# Mutating a minibinder against UPF0102 protein MOP44_06030

Target, UPF0102 protein MOP44_06030: MGTRQLTGALLERSLAALDRIARWRKAPELPLHLQTGLAGEDAAFFELRRKGYTVVARRWSAGNISGDMDLIAWQGPMLVFIEVKTRTAHDMSPAESAVDRHKQYVLRRLARAYVRQLPQAEAPPVRFDVMSVYLVPGEKREIVHFENAFGWS

Starting binder: HRRSRSDDEEERERERVKKALKVYLQKIMIHLAYIKRHHDPHHHHENVRHLKKAMEYHRKAMKALLGFKYPDEEILDDLREIGRDLNRLARLL

Here is the predicted structure of the unmutated complex.
């Protein structure tokens, strides 16, 4: 097994450990709509992997910023920050998946905080994506991935 | 039944350990992502430095988990396997 394959396996195992740590609790039963949101994030995570992204964080937060970033992944040299929107109704327009200005501000602050932790001298190119996951009961799961949904400003 | 004070203290400590583990694993992943993205010989020394940092955070994660009275066995198994794979990576670099 080469360096690249072993490092990929390490990243995958580390993500799995984070998921197990999050579940390490006397967990209360979650309401159905929150379970649906978690299922949507799972679907987006696997879709990114299928597309060849390297997912490096899930539900990433910084202590001085309210909220979290749903997914962070590398697509080659591009660092991609992903907001996941889970939908349970058919026929919702892609435009309805837009991220409002306040949420964009929060996500930009989270992205800047994450980039500051990177061990490299130059900030990488950054992209903000939205993934709409449609979990309509009785129907096949559908994912629409909006690349470059908004920018730094 | 009321939870004992000992049970409440245990839950607070578990949450502190979970928070620490999350931070340490996220830092491990930052360094691993660097290594995965820079597989050419020009980055050998940088990759070794990043691996050393990942191994330091792994030691901190192990210490935090083993410091808890009742560490979750599946999480412990995960961390031990991560440690073995970090050692394999060290031999490849």
């Amino acid at each position: 097994m080469g360096t690249r394959q072993l490092t990929g396996a390490l990243l995958e195992r580390s993500l799995a450990a984070l998921d197990r740590i999050a579940r390490w609790r006397k967990a209360p039963e979650l309401p159905l709509h929150l379970q649906t949101g978690l299922a949507g994030e799972d679907a987006a995570f696997f879709e990114l992997r299928r597309k060849g992204y390297t997912v490096v964080a899930r539900r990433w937060s910084a202590g001085n910023i309210s909220g979290d970033m749903d997914l962070i992944a590398w697509q080659g040299p591009m660092l991609v920050f992903i907001e996941v929107k889970t939908r349970t109704a058919h026929d919702m327009s892609p435009a309805e998946s837009a991220v409002d200005r306040h949420k964009q501000y929060v996500l930009r602050r989270l992205a800047r905080a994450y980039v500051r932790q990177l061990p490299q001298a130059e900030a990488p190119p950054v992209r903000f994506d939205v993934m709409s996951v449609y979990l309509v009961p009785g129907e096949k799961r559908e994912i629409v991935h909006f690349e470059n949904a908004f920018g730094w400003s | 039944h009321r939870r004992s004070r000992s049970d409440d203290e245990e839950e607070r400590e578990r949450e502190r350990v979970k928070k620490a583990l999350k931070v340490y694993l996220q830092k491990i992943m930052i360094h691993l992502a660097y290594i995965k993205r820079h597989h050419d010989p020009h980055h050998h020394h940088e990759n070794v430095r990043h691996l050393k940092k990942a191994m330091e955070y792994h030691r901190k994660a192990m210490k935090a988990l083993l410091g808890f009275k009742y560490p979750d066995e599946e999480i412990l198994d995960d961390l031990r396997e991560i440690g073995r794979d970090l050692n394999r990576l060290a031999r490849l670099l």

All structures and binding outcomes here were predicted by computation, and none was measured.

## Along the target's N-terminal helix

In the model, the first candidate, p.Leu25Ala with p.Leu32His, appeared to bind worse than its parent, the starting design. In binder helix 1, Leu25 had covered target Ser14, Ala17 and Leu18, whereas alanine reached only Leu18. His32 kept target Leu10 and Leu11 but traded Thr7 for a hydrogen bond to Ser14. Reduced hydrophobic cover may have outweighed that bond.

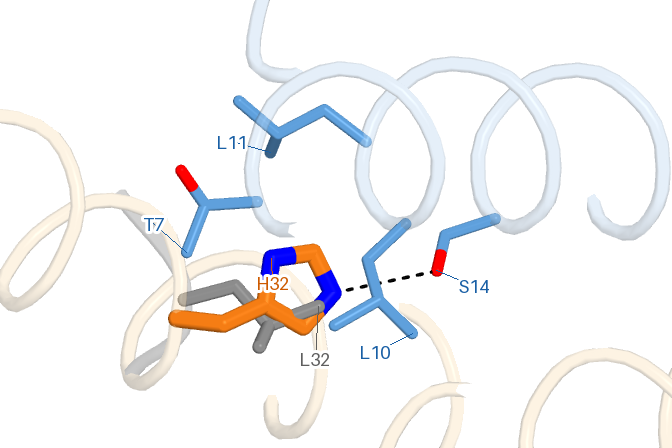
p.Leu32His near target Thr7, Leu10, Leu11 and Ser14, with the old side chain gray, the new one orange and target residues blue. In every panel, a dashed line is a polar contact in that particular model; only those that persist from model to model count as bonds in the text.

Following p.Arg37Lys, p.Pro71Asp and p.Asp85Asn, predicted binding was severely impaired, and the binder could not be placed reliably. Arg37 had lain against target Trp74 and hydrogen-bonded to Gln120, while the loop residue Pro71 only grazed target Trp24. In helix 3, Asp85 had formed a salt bridge with target Arg13, which neutral asparagine cannot do.

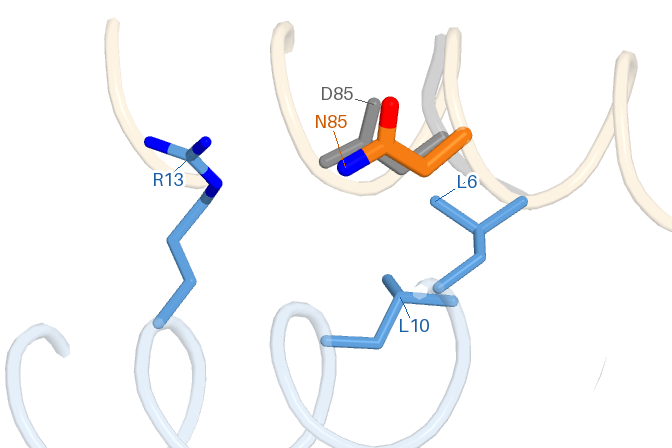
p.Asp85Asn laid onto the parent's pose, near target Leu6, Leu10 and Arg13.

The predicted outcome of p.Leu32Ala, p.Phe68Met and p.Arg88Gln was essentially no change, so the parent stayed. Ala32 lost target Thr7 but still touched Leu10 and Leu11. Met68, in a loop, and Gln88, in helix 3, kept target Trp24 and Leu6, respectively. Position 32 apparently could manage with a small nonpolar side chain.

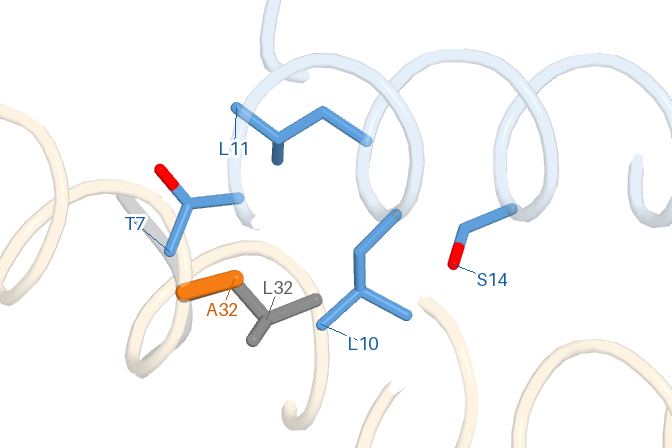
p.Leu32Ala near target Thr7, Leu10, Leu11 and Ser14.

With p.Val17Phe, p.Leu25Glu and p.Asp78Ala, the binder's modelled hold loosened and its position became uncertain. Phenylalanine added bulk where Val17 had met target Trp24, glutamate put a charge where Leu25 had met target Leu18, and alanine removed Asp78's salt bridge to target Arg20. Any of these could have contributed.

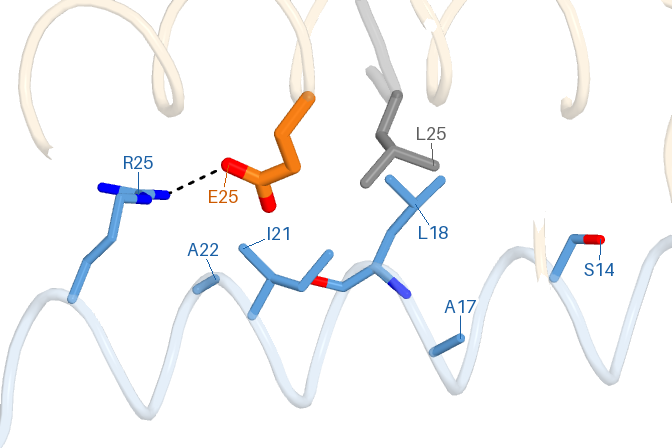
p.Leu25Glu near target Ser14, Ala17, Leu18 and Ile21.

Weaker binding was computed for p.Leu25Val, p.Asp78Glu and p.Arg88Val. The binder shifted: Val25 met target Leu18, Ile21 and Ala22, and Val88 met Leu10 instead of Leu6. Glu78 preserved the bridge to target Arg20, but binder Arg14 and Val17 left target Trp24. Leucine's length and shape may suit position 25, although it was never replaced alone.

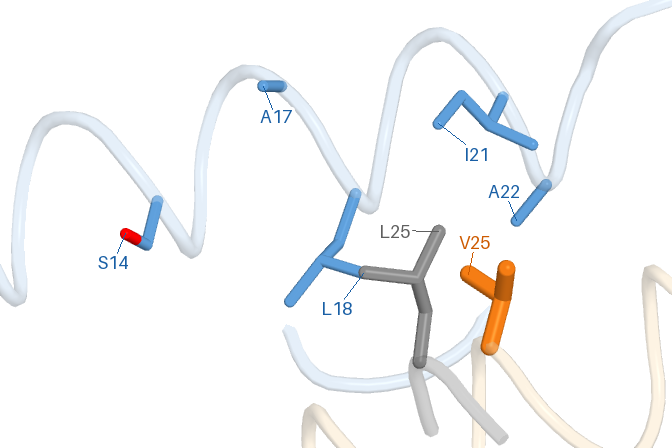
p.Leu25Val near target Ser14, Ala17, Leu18, Ile21 and Ala22.

For p.Glu74Asp, predicted affinity stayed about level, and the parent was retained. The shorter acid in helix 3 still touched target Arg20 but no longer formed a salt bridge. That pairing seemed dispensable, perhaps because binder Asp78 also engaged Arg20.

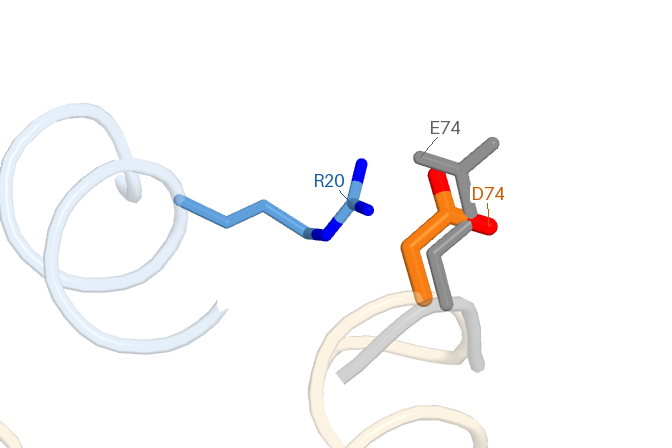
p.Glu74Asp beside target Arg20.

## Helix 1 and its flanking contacts

In the model, p.Met29Leu with p.Lys36Asp appeared to bind better, and this candidate became the parent. Leu29 kept target Leu11, Ser14 and Leu15 while releasing Val56. Asp36 touched target Thr7 and Leu11, giving up lysine's contacts with Arg4 and Gly8 and its hydrogen bond to Thr54. Binder Lys22 and Gln26 gained hydrogen bonds to the backbone of target Arg59 and Ser61. Removing a positive charge near Arg4 may have helped, as may leucine's fit among the target's leucines.

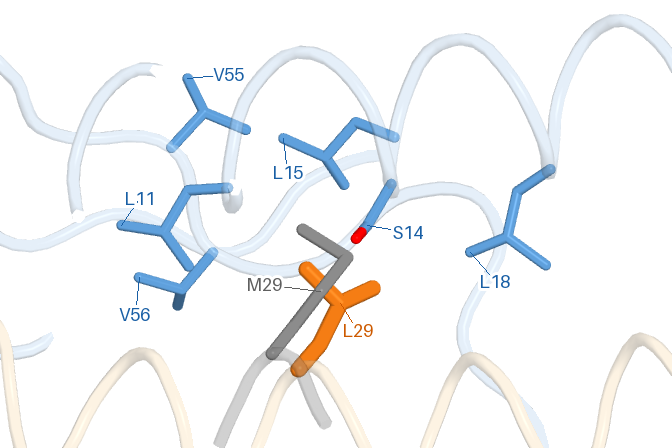
p.Met29Leu near target Leu11, Ser14, Leu15 and Val56.

Following p.Glu10Lys and p.Leu32Lys, predicted binding fell sharply, with no dependable placement of the binder. Glu10 had been at the fringe of target Lys26, so lysine there risked repulsion. Lys32 put a charge where leucine had rested on target Leu10 and Leu11, probably a costly place to shed water.

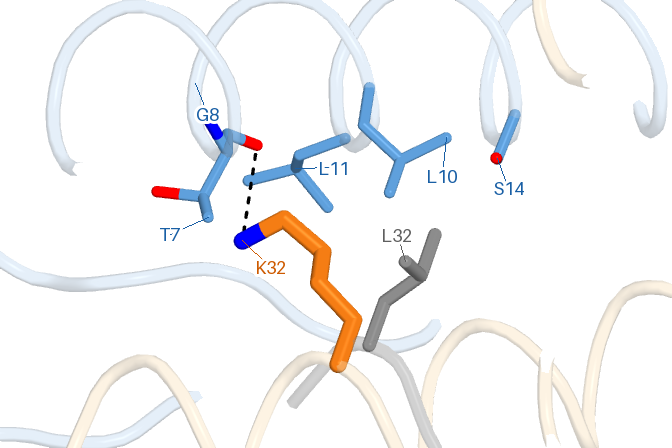
p.Leu32Lys near target Thr7, Leu10, Leu11 and Ser14.

The predicted outcome of p.Lys22Arg, p.Ile82Tyr and p.Asp85Gly was a large loss, leaving the arrangement unresolved. Lys22 had hydrogen-bonded to target Ser61 and the Arg59 backbone, and Ile82 had fitted against target Arg13 and Ser14. Both replacements were bulkier. Glycine, which tends to destabilize helices, also removed Asp85's bridge to target Arg13.

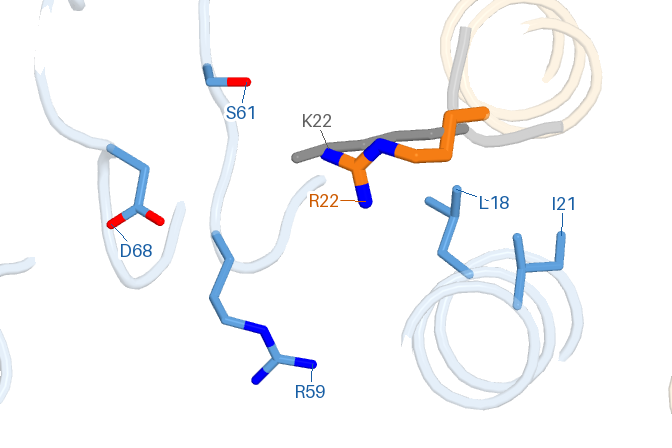
p.Lys22Arg near target Leu18, Arg59, Ser61 and Asp68.

With p.His31Phe, p.His39Asp and p.Arg88Glu, the modelled hold became much tighter, and all three were carried into the next parent. Phe31 reached target Pro119, whereas histidine had lacked a steady partner. Asp39, in the loop after helix 1, turned a simple contact with target Arg4 into a salt bridge, and Glu88 stayed against target Leu6. Binder Lys27 also gained a hydrogen bond to target Gln117. Added hydrophobic contact and a better charge match to the arginine-rich target helix were plausible causes, though no mutation was isolated.

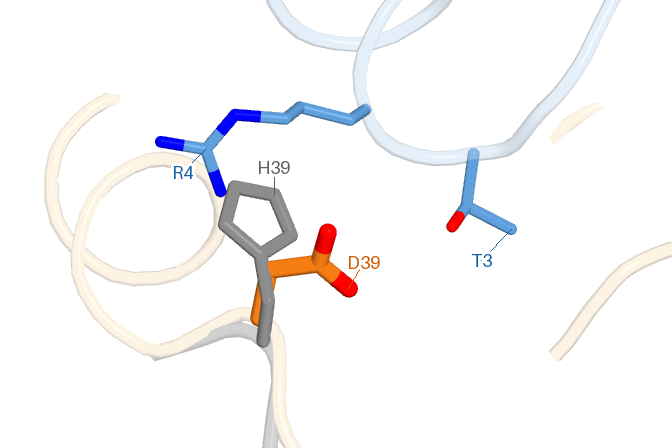
p.His39Asp near target Thr3 and Arg4.

Weaker binding was computed for p.Gln26Asn, p.Lys27Gln and p.Leu86Met. Asn26 still touched target Trp60 but bonded to the backbone of Arg58 instead of Ser61. Gln27 kept target Gln117, and Met86 kept Leu10. However, binder Lys22 lost its bonds to target Arg59 and Ser61, and Phe31 left target Pro119, suggesting that conservative swaps had disturbed their neighbours.

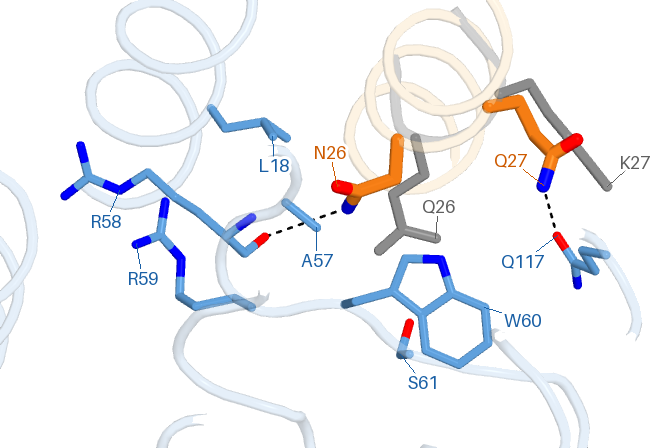
p.Gln26Asn and p.Lys27Gln near target Arg58, Trp60, Ser61 and Gln117.

For p.Leu32Asn, p.Glu74Ala and p.Glu88Lys, predicted affinity went down. Asn32 hydrogen-bonded to the backbone of target Thr7 but lost Leu11. Ala74 could not form a salt bridge with target Arg20, and Lys88 restored a positive charge beside target Leu6. Since the bridge had seemed dispensable earlier, the polar residue at 32 and the charge reversal were likelier causes.

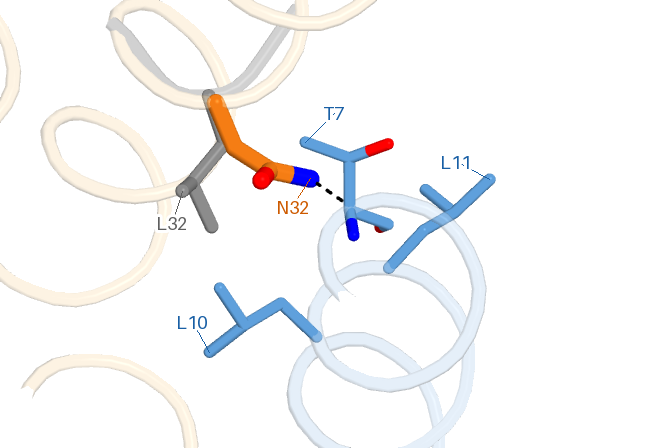
p.Leu32Asn near target Thr7, Leu10 and Leu11, with the old binder laid onto the new pose.

## The end of helix 1

In the model, p.Arg37Leu alone appeared to make binding far worse. Leucine still touched target Trp74 but could not reproduce arginine's hydrogen bond to the Gly76 backbone. Binder Lys22 also lost a salt bridge to target Asp68, and Gln26 and Lys27 lost hydrogen bonds. Hydrophobic contact was apparently not enough here.

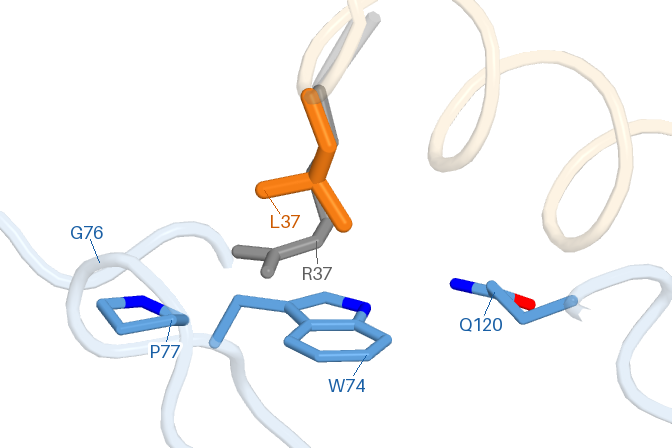
p.Arg37Leu near target Trp74, Gly76, Pro77 and Gln120.

Following p.Arg37Gly, predicted binding was greatly impaired. Glycine made no lasting contact, giving up both target Trp74 and Gly76, and binder Ile30 left target Pro119. Arginine's long reach and flat, hydrogen-bonding tip probably helped seat this end of the helix.

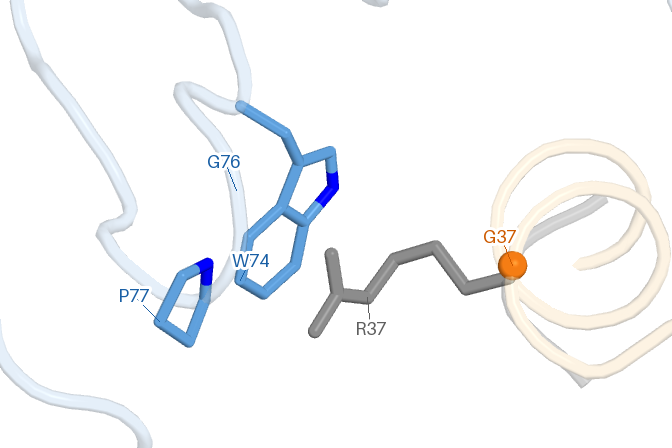
p.Arg37Gly near target Trp74, Gly76 and Pro77.

The predicted outcome of p.Tyr34Asn was a large loss. Asparagine still touched target Pro119 and even added a hydrogen bond to Gln120, but binder Ile30 lost Pro119 and Leu25 lost target Ser14. Aromatic rings stack well on proline, and the small amide was probably a poor substitute for that broad surface.

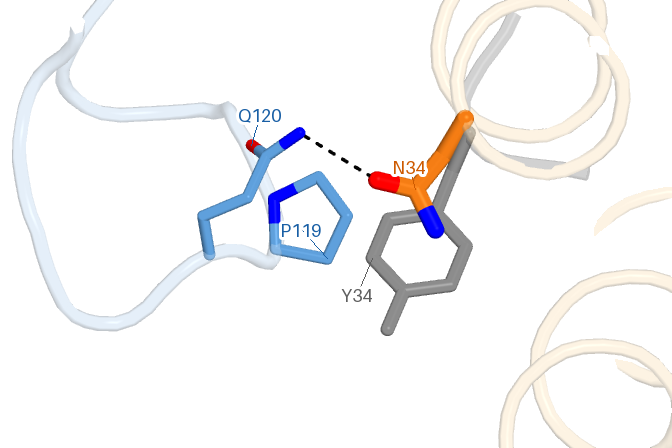
p.Tyr34Asn near target Pro119 and Gln120.

With p.Glu15Gln and p.Ile35Thr, the modelled hold loosened. Neither residue at position 15 engaged the target consistently. Ile35 had rested on target Thr7, a contact the smaller, more polar threonine did not sustain, and binder Asp36 lost target Leu11. Position 35 was therefore the likelier cause.

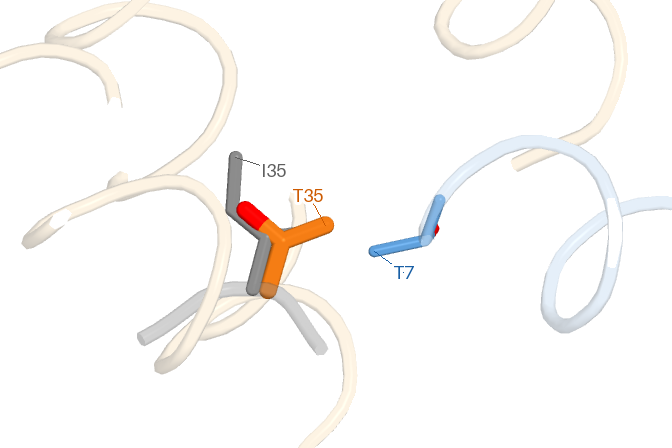
p.Ile35Thr beside target Thr7.

## The loop before helix 3 and the contacts of helix 1

Tighter binding was computed for p.Tyr70Asn, which became the parent. Tyrosine and asparagine alike only brushed target Trp24, although binder Lys18 gained a hydrogen bond to the backbone of target Ala22. The loop residue's own contacts did not explain the gain.

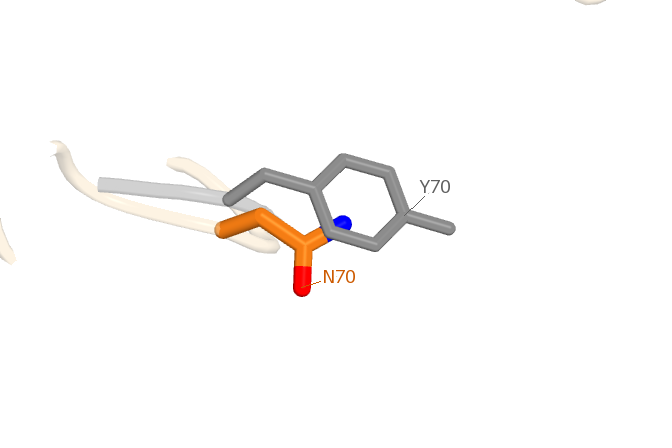
p.Tyr70Asn, with no target residue close enough to be drawn.

For p.Leu29Lys with p.Arg37Lys, predicted affinity dropped steeply. Lys29 kept target Leu11, Ser14 and Leu15 and added Leu18, but this put a charge among leucines. Lys37 lost target Trp74, suggesting that positive charge alone could not replace arginine. Binder Lys22 and Gln26 also lost their bonds to target Ser61.

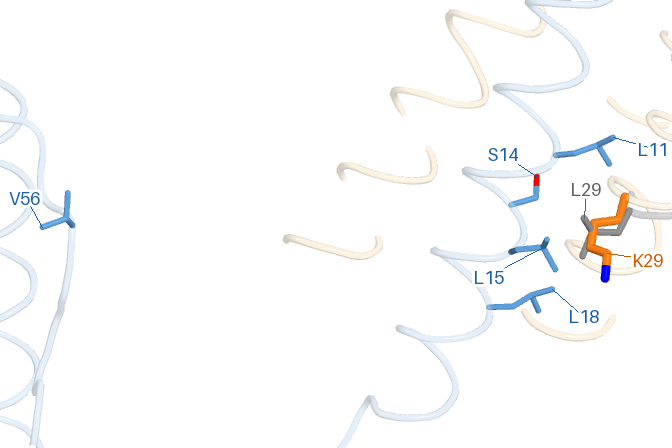
p.Leu29Lys near target Leu11, Ser14, Leu15 and Leu18.

## The interface as a whole

The best design carried p.Met29Leu, p.His31Phe, p.Lys36Asp, p.His39Asp, p.Tyr70Asn and p.Arg88Glu. It was predicted to bind far better than the start, with a confidently modelled interface, although Asp39's salt bridge did not persist in that model.

Final binder: HRRSRSDDEEERERERVKKALKVYLQKILIFLAYIDRHDDPHHHHENVRHLKKAMEYHRKAMKALLGFKNPDEEILDDLREIGRDLNELARLL

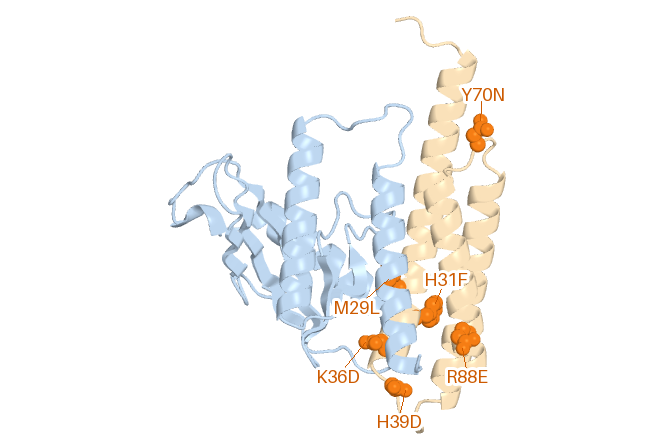
The final complex, with the target pale blue, the binder pale orange and side chains that differ from the start as orange spheres.

The predictions favored nonpolar side chains along the target's N-terminal helix: leucine at binder positions 25 and 29, leucine or alanine at 32, and isoleucine at 35. Binder Ile30, Phe31 and Tyr34 covered target Pro119, while Val17, Leu65, Phe68 and Ile75 gathered around target Trp24. The clearest preferences, each shown by single mutations, were arginine at 37 and tyrosine rather than asparagine at 34.

Around this core, the predictions favored Lys22 and Gln26 facing the target's Arg59–Ser61 loop, Asp78 and Asp85 opposite target Arg20 and Arg13, and acids at 36, 39 and 88, though these were only changed in combinations. Asparagine was preferred to tyrosine at 70. They argued against placing charged or polar groups on the target's leucines, shortening Leu25, or trading broad side-chain contact for one extra hydrogen bond.